Fitting a nanobody to a small archaeal protein

A surface that mixes lysines with greasy side chains poses an awkward chemical problem. A binder gains by covering nonpolar groups, but pays for every charge it pulls out of water without supplying a partner. Our target, the UPF0235 protein LFW2832_01006 from Candidatus Micrarchaeota, is rich in both kinds of residue.

The target sequence is: MIILVSVVPDSKKFSISVKDNRLKIHLESPPENNKANVELITKLSKILGKKVQLISGHRSKHKKLAIDISEGEWNIFLKNI

The starting binder is a 120-residue nanobody: QVQLQESGGGLVQAGGSLRLSCAASGSTSSIYAMGWYRQAPGKQRELLASIYKEGVAVYADSVKDRFTISRDNAKNTVYLQINSLKPEDTAVYYCNSVVSVGSDKLRQYWGQGTQVTVSS

Backbone model:
């Protein structure tokens, strides 16, 4: 599945919410040296138990992710956040 | 198949702290995530924090920097440290577990809740 996210680096705690059919994700890492992107991919992969790839927006707060997840599993995840 | 036992609630003065505990028993190897919710009178139940099988913690914006979730895997127990308590934190706090039951199905289990009352 292709998932659109908006990220906010340098946050106090990692958080996820849904806004306008898009995930908004606060990352603890700074944006520099790919740290925020690594945190994003790593934490989402651990939360979902699925492979997550950043496919666009490497230097943008607006990103597209490819997530190896079914629509059913995705909807269950959305209900838990 | 999963039983949850909360403890650590009670009456506390504003500015105080509590540590809530939730021990899971039963078929705990299938637990995908554990978390804490609260429900104040007349309000919807709200998620506060979750901790996932791989150890990632996720927080709701409403808890800001005052709440911390942690886990002891050896005891199948999660904790919620709640600091700088305010009267508006008065609620029943519920432990929750999300369990994989096969075929991409998830089931939720709830504790009975523990009352936290914050006096001014």
């Amino acid at each position: 599945m292709i998932i659109l996210v908006s990220v906010v680096p340098d946050s106090k705690k990692f958080s996820i919410s849904v806004k306008d059919n898009r995930l908004k994700i606060h990352l603890e890492s700074p944006p520099e040296n790919n740290k925020a992107n690594v945190e994003l991919i790593t934490k989402l992969s651990k939360i979902l138990g699925k492979k997550v790839q950043l496919i666009s927006g490497h230097r943008s707060k607006h990103k597209k992710l490819a997530i190896d997840i079914s629509e059913g599993e995705w909807n269950i995840f959305l209900k838990n956040i | 198949q999963v039983q949850l036992q909360e403890s650590g609630g009670g009456l506390v003065q504003a500015g105080g702290s509590l540590r809530l505990s939730c021990a899971a028993s039963g078929s705990t190897s299938s637990i995908y995530a554990m978390g804490w919710y609260r429900q104040a009178p007349g309000k919807q139940r709200e998620l506060l924090a979750s901790i996932y099988k791989e150890g990632v913690a996720v927080y709701a914006d409403s808890v800001k920097d005052r709440f911390t979730i942690s886990r002891d895997n050896a005891k199948n127990t999660v904790y919620l440290q709640i600091n700088s308590l305010k009267p508006e934190d008065t609620a029943v706090y519920y432990c929750n577990s999300v369990v994989s039951v096969g075929s991409d199905k998830l089931r939720q289990y709830w504790g009975q809740g523990t009352q936290v009352t914050v006096s001014s």

Numbering runs sequentially along each chain and follows no antibody scheme. The structures and the shifts in binding are all computed, with no measurement to confirm them. Each variant changes the binder's recognition loops, CDR1 to CDR3, and is compared with the working design, the best so far. At first that is the starting nanobody, which has no reliable modelled position on the target.

If you make Met34→Ile, Lys105→Ser and Leu106→Asp in this binder, predicted binding goes down. CDR3 loses a positive charge and trades a greasy side chain for an acid. Neither version can be placed with confidence, so no contact explains the loss.

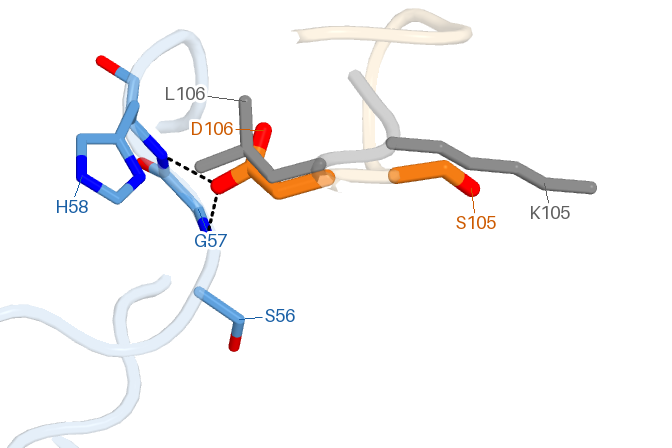
Leu106→Asp and Lys105→Ser near target Ser56, Gly57 and His58, with old side chains in gray, new ones in orange and target residues in blue. Dashes in these pictures mark polar contacts in a single prediction; some don't hold up in repeat predictions, and the text doesn't count them.

In terms of predicted binding, the set Ala57→Gly, Tyr59→Val and Asp104→Tyr is a step backward. CDR2 gives up a ring and gains a flexible glycine, while CDR3 swaps an acid for an aromatic. No clear interface emerges.

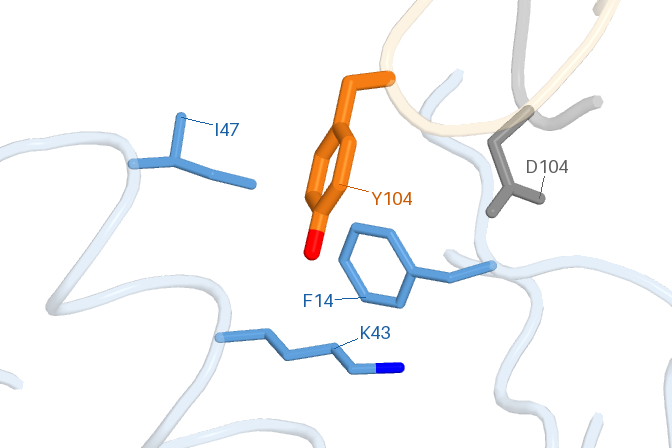
Asp104→Tyr with target Phe14, Lys43 and Ile47.

Given Tyr52→Lys, Tyr59→His and Leu106→Ala, the nanobody is expected to bind less readily. All three reduce hydrophobic surface, which may leave less to bury, though the binding geometry remains unresolved.

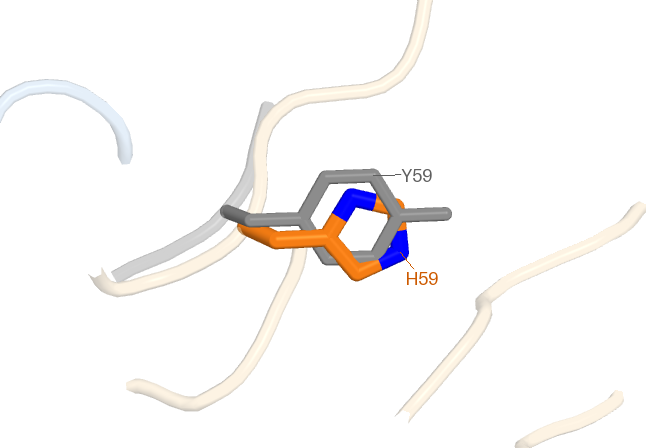
A close-up of binder Tyr59→His.

For Glu54→Asp, Val58→Ile and Tyr59→Glu, the predicted outcome is a loss of affinity. An extra acid in CDR2 might seem suited to a lysine-rich target, but this combination finds no definite place on it.

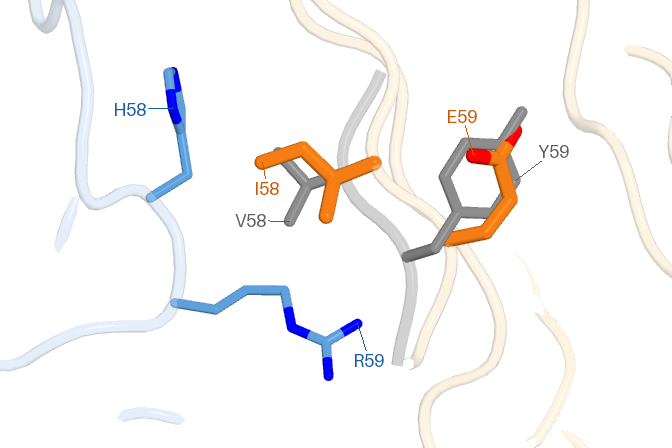
Val58→Ile and Tyr59→Glu with target His58 and Arg59.

With the working design as the baseline, Tyr32→Thr, Tyr52→Trp and Tyr59→Glu lower computed affinity. One ring grows while two give way to smaller polar groups. Without a trustworthy complex, their effects cannot be traced.

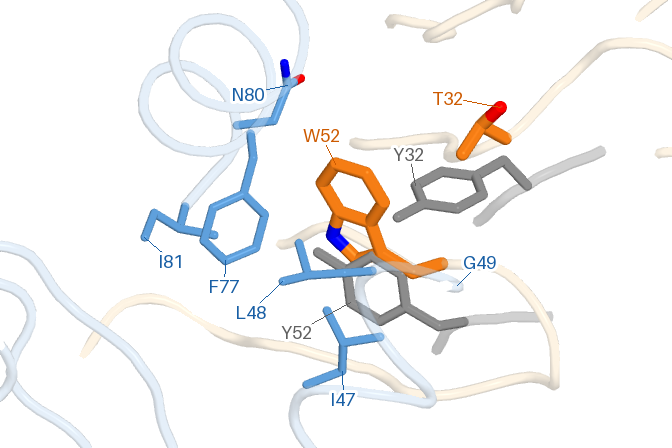
Tyr52→Trp and Tyr32→Thr with target Ile47, Leu48, Phe77 and Ile81.

The changes Tyr52→Arg, Tyr59→Ile and Leu106→Val compromise predicted affinity. CDR2 again loses both tyrosines, whose broad rings can pack against a partner while their hydroxyls form hydrogen bonds. The binder's position stays uncertain.

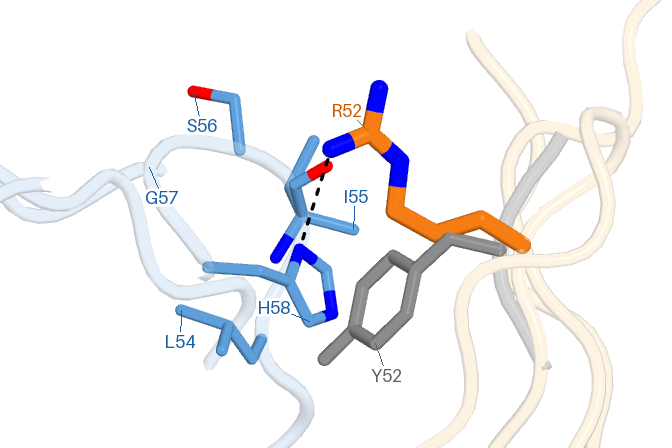
Tyr52→Arg with the target stretch from Leu54 to His58.

If you make Tyr52→Leu, Glu54→Asp and Leu106→Trp, modelled binding falls. Removing an aromatic from CDR2 and adding a large one to CDR3 yields no dependable contacts to interpret.

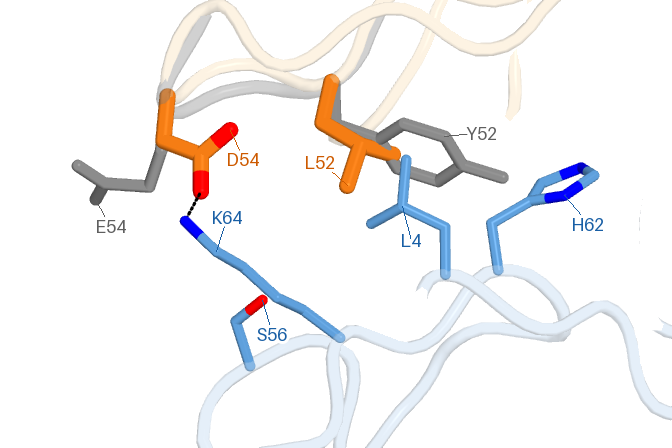
Tyr52→Leu and Glu54→Asp with target Leu4, Ser56, His62 and Lys64.

In terms of expected binding, Thr28→Ile, Leu106→Asp and Arg107→Leu are a step down. CDR1 becomes greasier and CDR3 more negative, again without a convincing fit. The starting nanobody is still the working design.

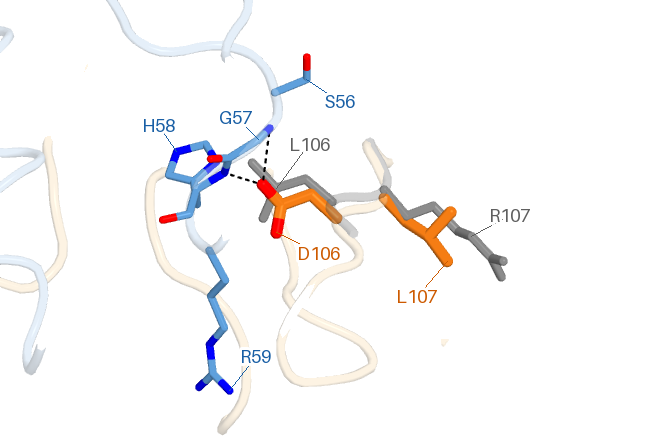
Leu106→Asp and Arg107→Leu with the target stretch from Ser56 to Arg59.

With Lys53→Arg, Ser100→Leu and Lys105→Ser, the nanobody is predicted to bind far more readily. It now takes a defined position, with Leu100 and Ser105 of CDR3 brushing Ile76 on a target helix. Arg53 makes no lasting contact. Among unchanged binder residues, Leu106 rests on target Ile76 and Glu54 on target Lys46.

Leucine is a natural partner for isoleucine, and removing Lys105 may ease the approach to a helix that carries target Lys79. The new side chains touch only lightly, however, and none can be credited alone. All three changes enter the working design.

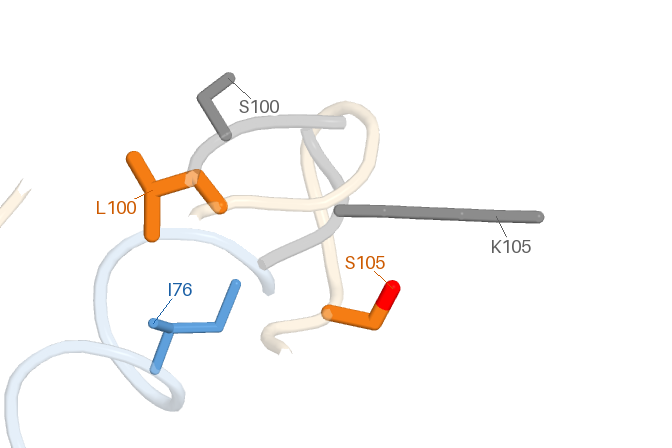
Ser100→Leu and Lys105→Ser with target Ile76.

For Ser29→Phe, Ala33→Ser and Val98→Ile, the prediction is a large loss of affinity. The defined position disappears. Binder Ser29 and Ala33 have no steady contacts to lose, and Val98 only grazes target Asn80, so contacts explain little. Larger side chains may disturb the shape of the loops.

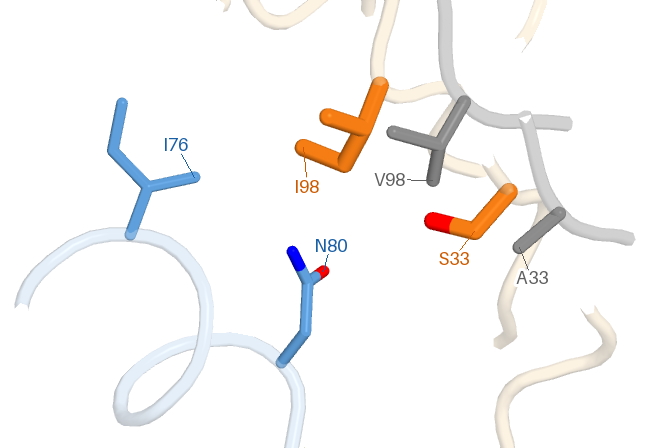
Val98→Ile and Ala33→Ser with target Ile76 and Asn80.

Against the working design, Ser29→Phe, Glu54→Asp and Leu100→Arg sharply lower computed affinity. The binder again cannot be placed. Arginine would bring a charge to where Leu100 meets target Ile76, and aspartate shortens the side chain lying on target Lys46. Either could hurt, as could Phe29, which the previous variant shares.

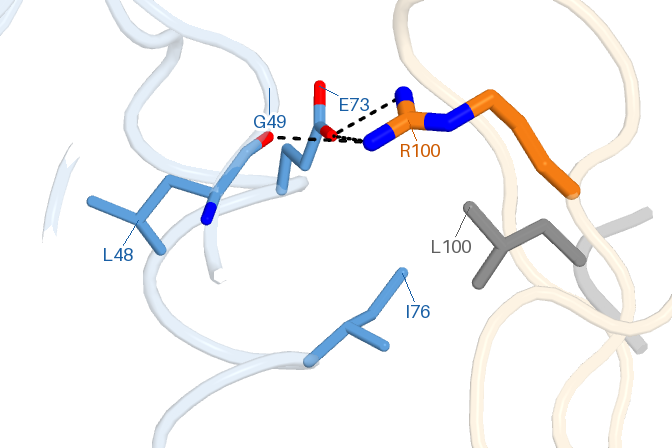
Leu100→Arg with target Leu48, Gly49, Glu73 and Ile76.

The changes Met34→Ile, Glu54→Gly and Leu106→Asp greatly boost predicted affinity. Like the leucine it replaces, Asp106 lies against target Ile76, but it adds a salt bridge to Lys79 and a hydrogen bond to Asn80 on the same helix. Gly54 keeps only a light touch on target Lys46, and position 34 has no steady contact before or after.

The surrounding interface shifts too. Binder Leu100 settles onto target Ile76, while binder Val98 packs against target Asn80 and binder Gln108 hydrogen-bonds to it. In exchange, binder Tyr32 loses a hydrogen bond to the backbone of target Ile47, and binder Thr68 its packing on target Lys13. A closer grip on the helix is a plausible source of the gain, though no change is isolated. Asp106 also appears in two losing variants of the starting nanobody, which suggests that the acid helps only when the rest of the binder holds it near its partners. All three changes are carried forward.

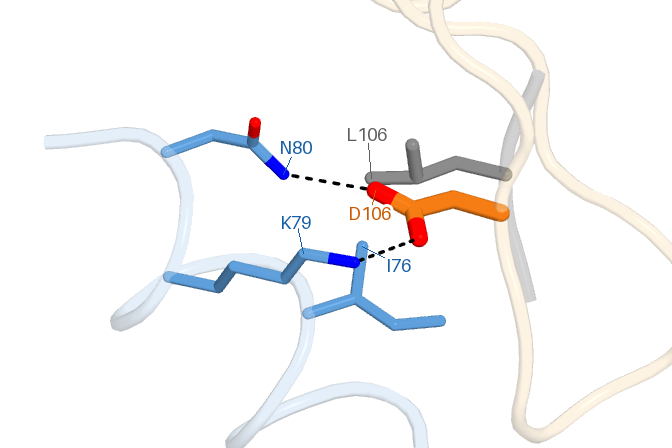
Leu106→Asp with target Ile76, Lys79 and Asn80.

If you make Tyr52→Phe, Arg53→Trp and Gln108→His, predicted binding drops steeply. Phe52 keeps the tyrosine's contact with target Ile47 and also reaches target Phe77 and Ile81. But Trp53 loses the arginine's slight contact with target Leu48, and His108 merely brushes target Asn80 where glutamine makes a hydrogen bond. The added greasy contact apparently cannot repay what is lost.

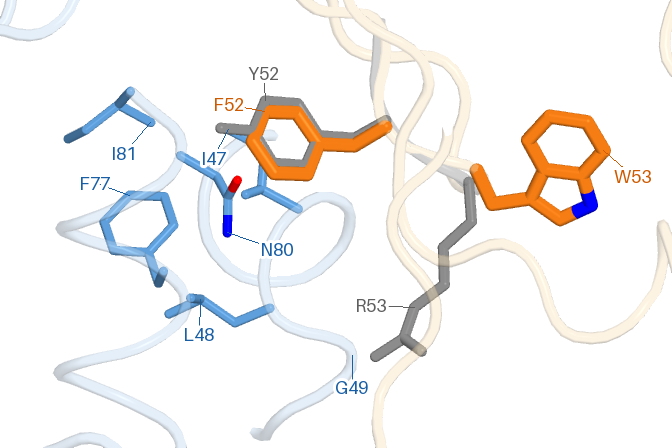
Tyr52→Phe and Arg53→Trp with target Ile47, Leu48, Phe77 and Ile81.

In terms of modelled binding, Tyr52→Leu, Arg53→Phe and Gly54→Trp are a long step backward. In the working design, these positions meet target Ile47, Leu48 and Lys46 respectively, the latter two only lightly. The variant has no reliable placement. Tryptophan may crowd the space around the glycine, and leucine may be a poor substitute for a flat ring.

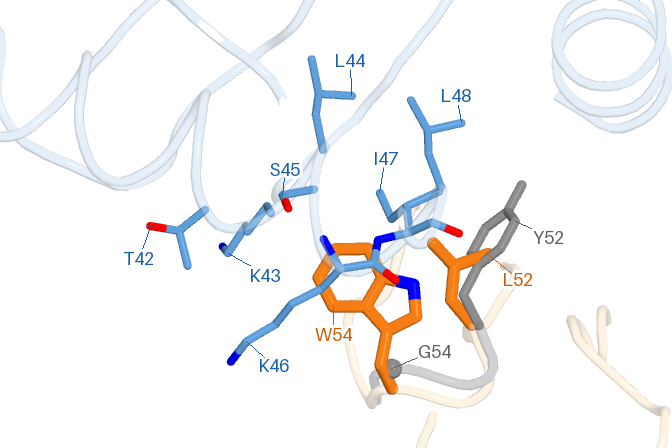
Gly54→Trp and Tyr52→Leu with the target stretch from Thr42 to Leu48.

Carrying Ser105→Tyr, Asp106→Leu and Gln108→Glu, the nanobody is expected to bind far less readily. No clear complex survives. Leucine cannot reproduce the aspartate's bonds to target Lys79 and Asn80, and glutamate lacks the amide with which Gln108 engages that asparagine. Tyrosine also adds bulk beside target Ile76. Disruption of the polar network is a likely cause.

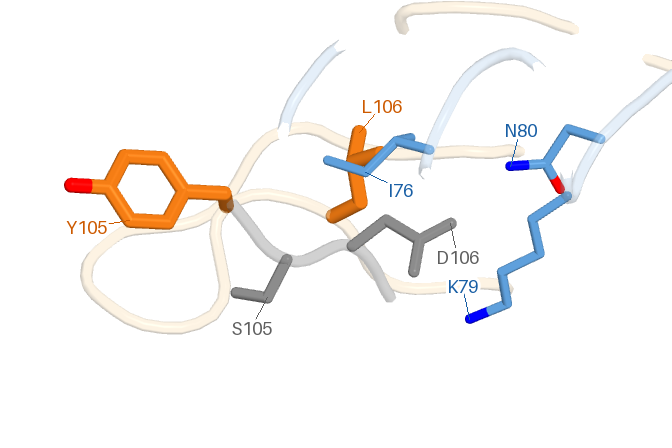
Asp106→Leu and Ser105→Tyr with target Ile76, Lys79 and Asn80.

For Ala57→Gly, Val58→Ser and Asp104→Leu, the computed outcome is a large loss of affinity. The binder's position becomes uncertain. In the working design, Val58 nestles among target Phe14, Ser15, Ile16 and Ile47, a mostly nonpolar patch that serine would probably fill poorly. Ala57 only skims target Phe14, and Asp104 target Gly72 and Ile76, but their replacements may contribute.

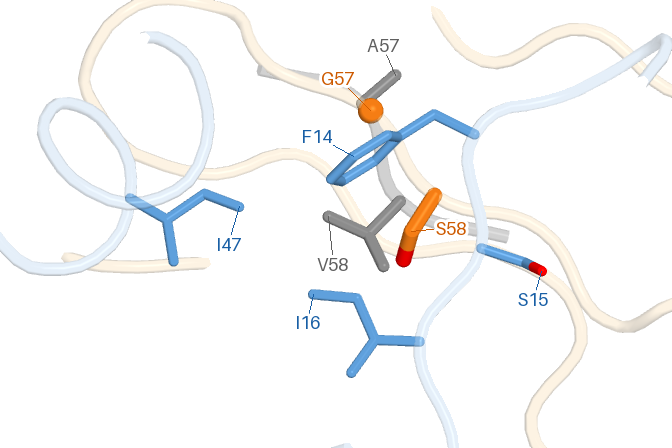
Val58→Ser and Ala57→Gly with target Phe14, Ser15, Ile16 and Ile47.

Relative to the working design, Tyr32→Ser, Tyr52→Ile and Arg53→Ser greatly lower predicted affinity. The original side chains together cover target Ile47 and lightly touch target Leu48 and Phe77. Smaller replacements may leave this greasy patch exposed, and the variant has no settled position.

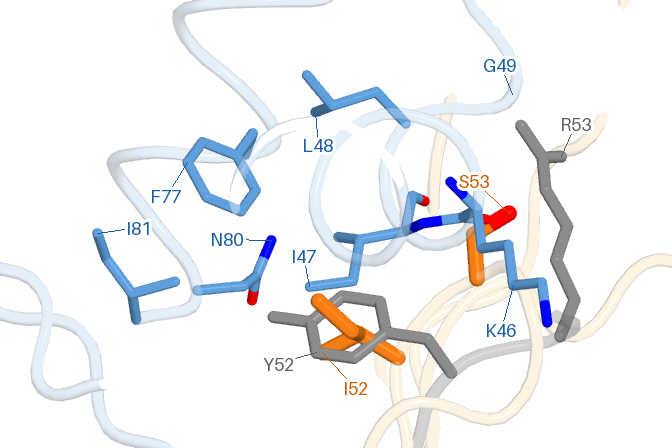
Tyr52→Ile and Arg53→Ser with target Lys46, Ile47, Leu48 and Phe77.

The changes Ala57→Ile, Ser105→Glu and Asp106→Tyr severely compromise modelled affinity. Positions 57 and 105 still just graze target Phe14 and Ile76. Tyr106 lies against target Ile76 and Lys79, but the salt bridge is gone, as are the hydrogen bonds from binder positions 106 and 108 to target Asn80. Binder Tyr52 and Arg53 gain hydrogen bonds to the backbone of target Asn80 and Ile47 respectively, which seemingly do not compensate.

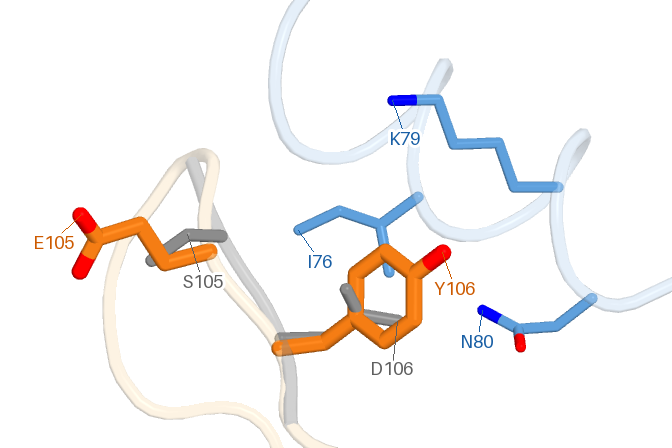
Asp106→Tyr and Ser105→Glu with target Ile76, Lys79 and Asn80.

If you make Val56→Ile, Ser103→Gly and Asp106→Gly, predicted binding falls a long way. Ile56 keeps the valine's contacts with target Phe14, Lys46 and Ile47 but loses Lys43, and Gly103 gives up faint contacts around target Glu73. Gly106 only grazes target Ile76, with no bonds to target Lys79 or Asn80, and binder Gln108 again loses its hydrogen bond.

Binder Tyr32 regains its bond to the backbone of target Ile47, while binder Asp104 hydrogen-bonds to target Ser70 and rests on target Gly72. Once more, gains elsewhere appear unable to replace the network around Asp106.

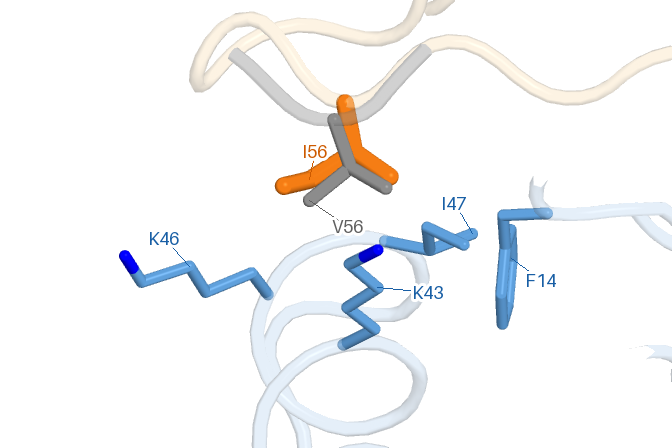
Val56→Ile with target Phe14, Lys43, Lys46 and Ile47.

The best design overall carries Met34→Ile, Lys53→Arg, Glu54→Gly, Ser100→Leu, Lys105→Ser and Leu106→Asp. It has a confidently modelled interface and is predicted to bind far better than the start.

Its sequence is: QVQLQESGGGLVQAGGSLRLSCAASGSTSSIYAIGWYRQAPGKQRELLASIYRGGVAVYADSVKDRFTISRDNAKNTVYLQINSLKPEDTAVYYCNSVVLVGSDSDRQYWGQGTQVTVSS

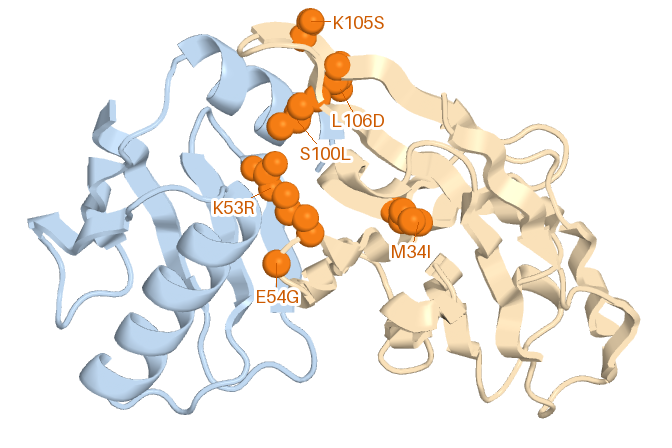
The whole final complex, with the target in pale blue, the binder in pale orange and side chains that differ from the start as orange spheres.

The predictions favor a binder that holds two neighbouring areas of this target. On the helix bearing Ile76, Lys79 and Asn80, they favor mixed chemistry from CDR3: nonpolar Val98 and Leu100 for packing, a short acid at 106 that pairs with both the lysine and the asparagine, and a glutamine amide at 108. A small, neutral Ser105 accompanies them.

Around target Phe14 and Ile47, they favor compact hydrophobic side chains at binder positions 56 and 58, flanked by tyrosines. Tyr52 rests on target Ile47, while Tyr59 lies against target Lys13 and pairs its backbone with that of target Phe14. The binder's framework helps too, with Leu47 against target Ile81, Asp61 hydrogen-bonded to target His26, and Thr68 and the Phe67 backbone hydrogen-bonded to target Lys13.

Because the changes come in groups, the cautions are inferences. The predictions disfavor replacing Tyr52 or Tyr59, putting a positive charge at 100 or a small polar group at 58, and giving up Asp106 or Gln108 once they have partners. They favor covering this target's greasy patches while keeping the polar groups beside them paired.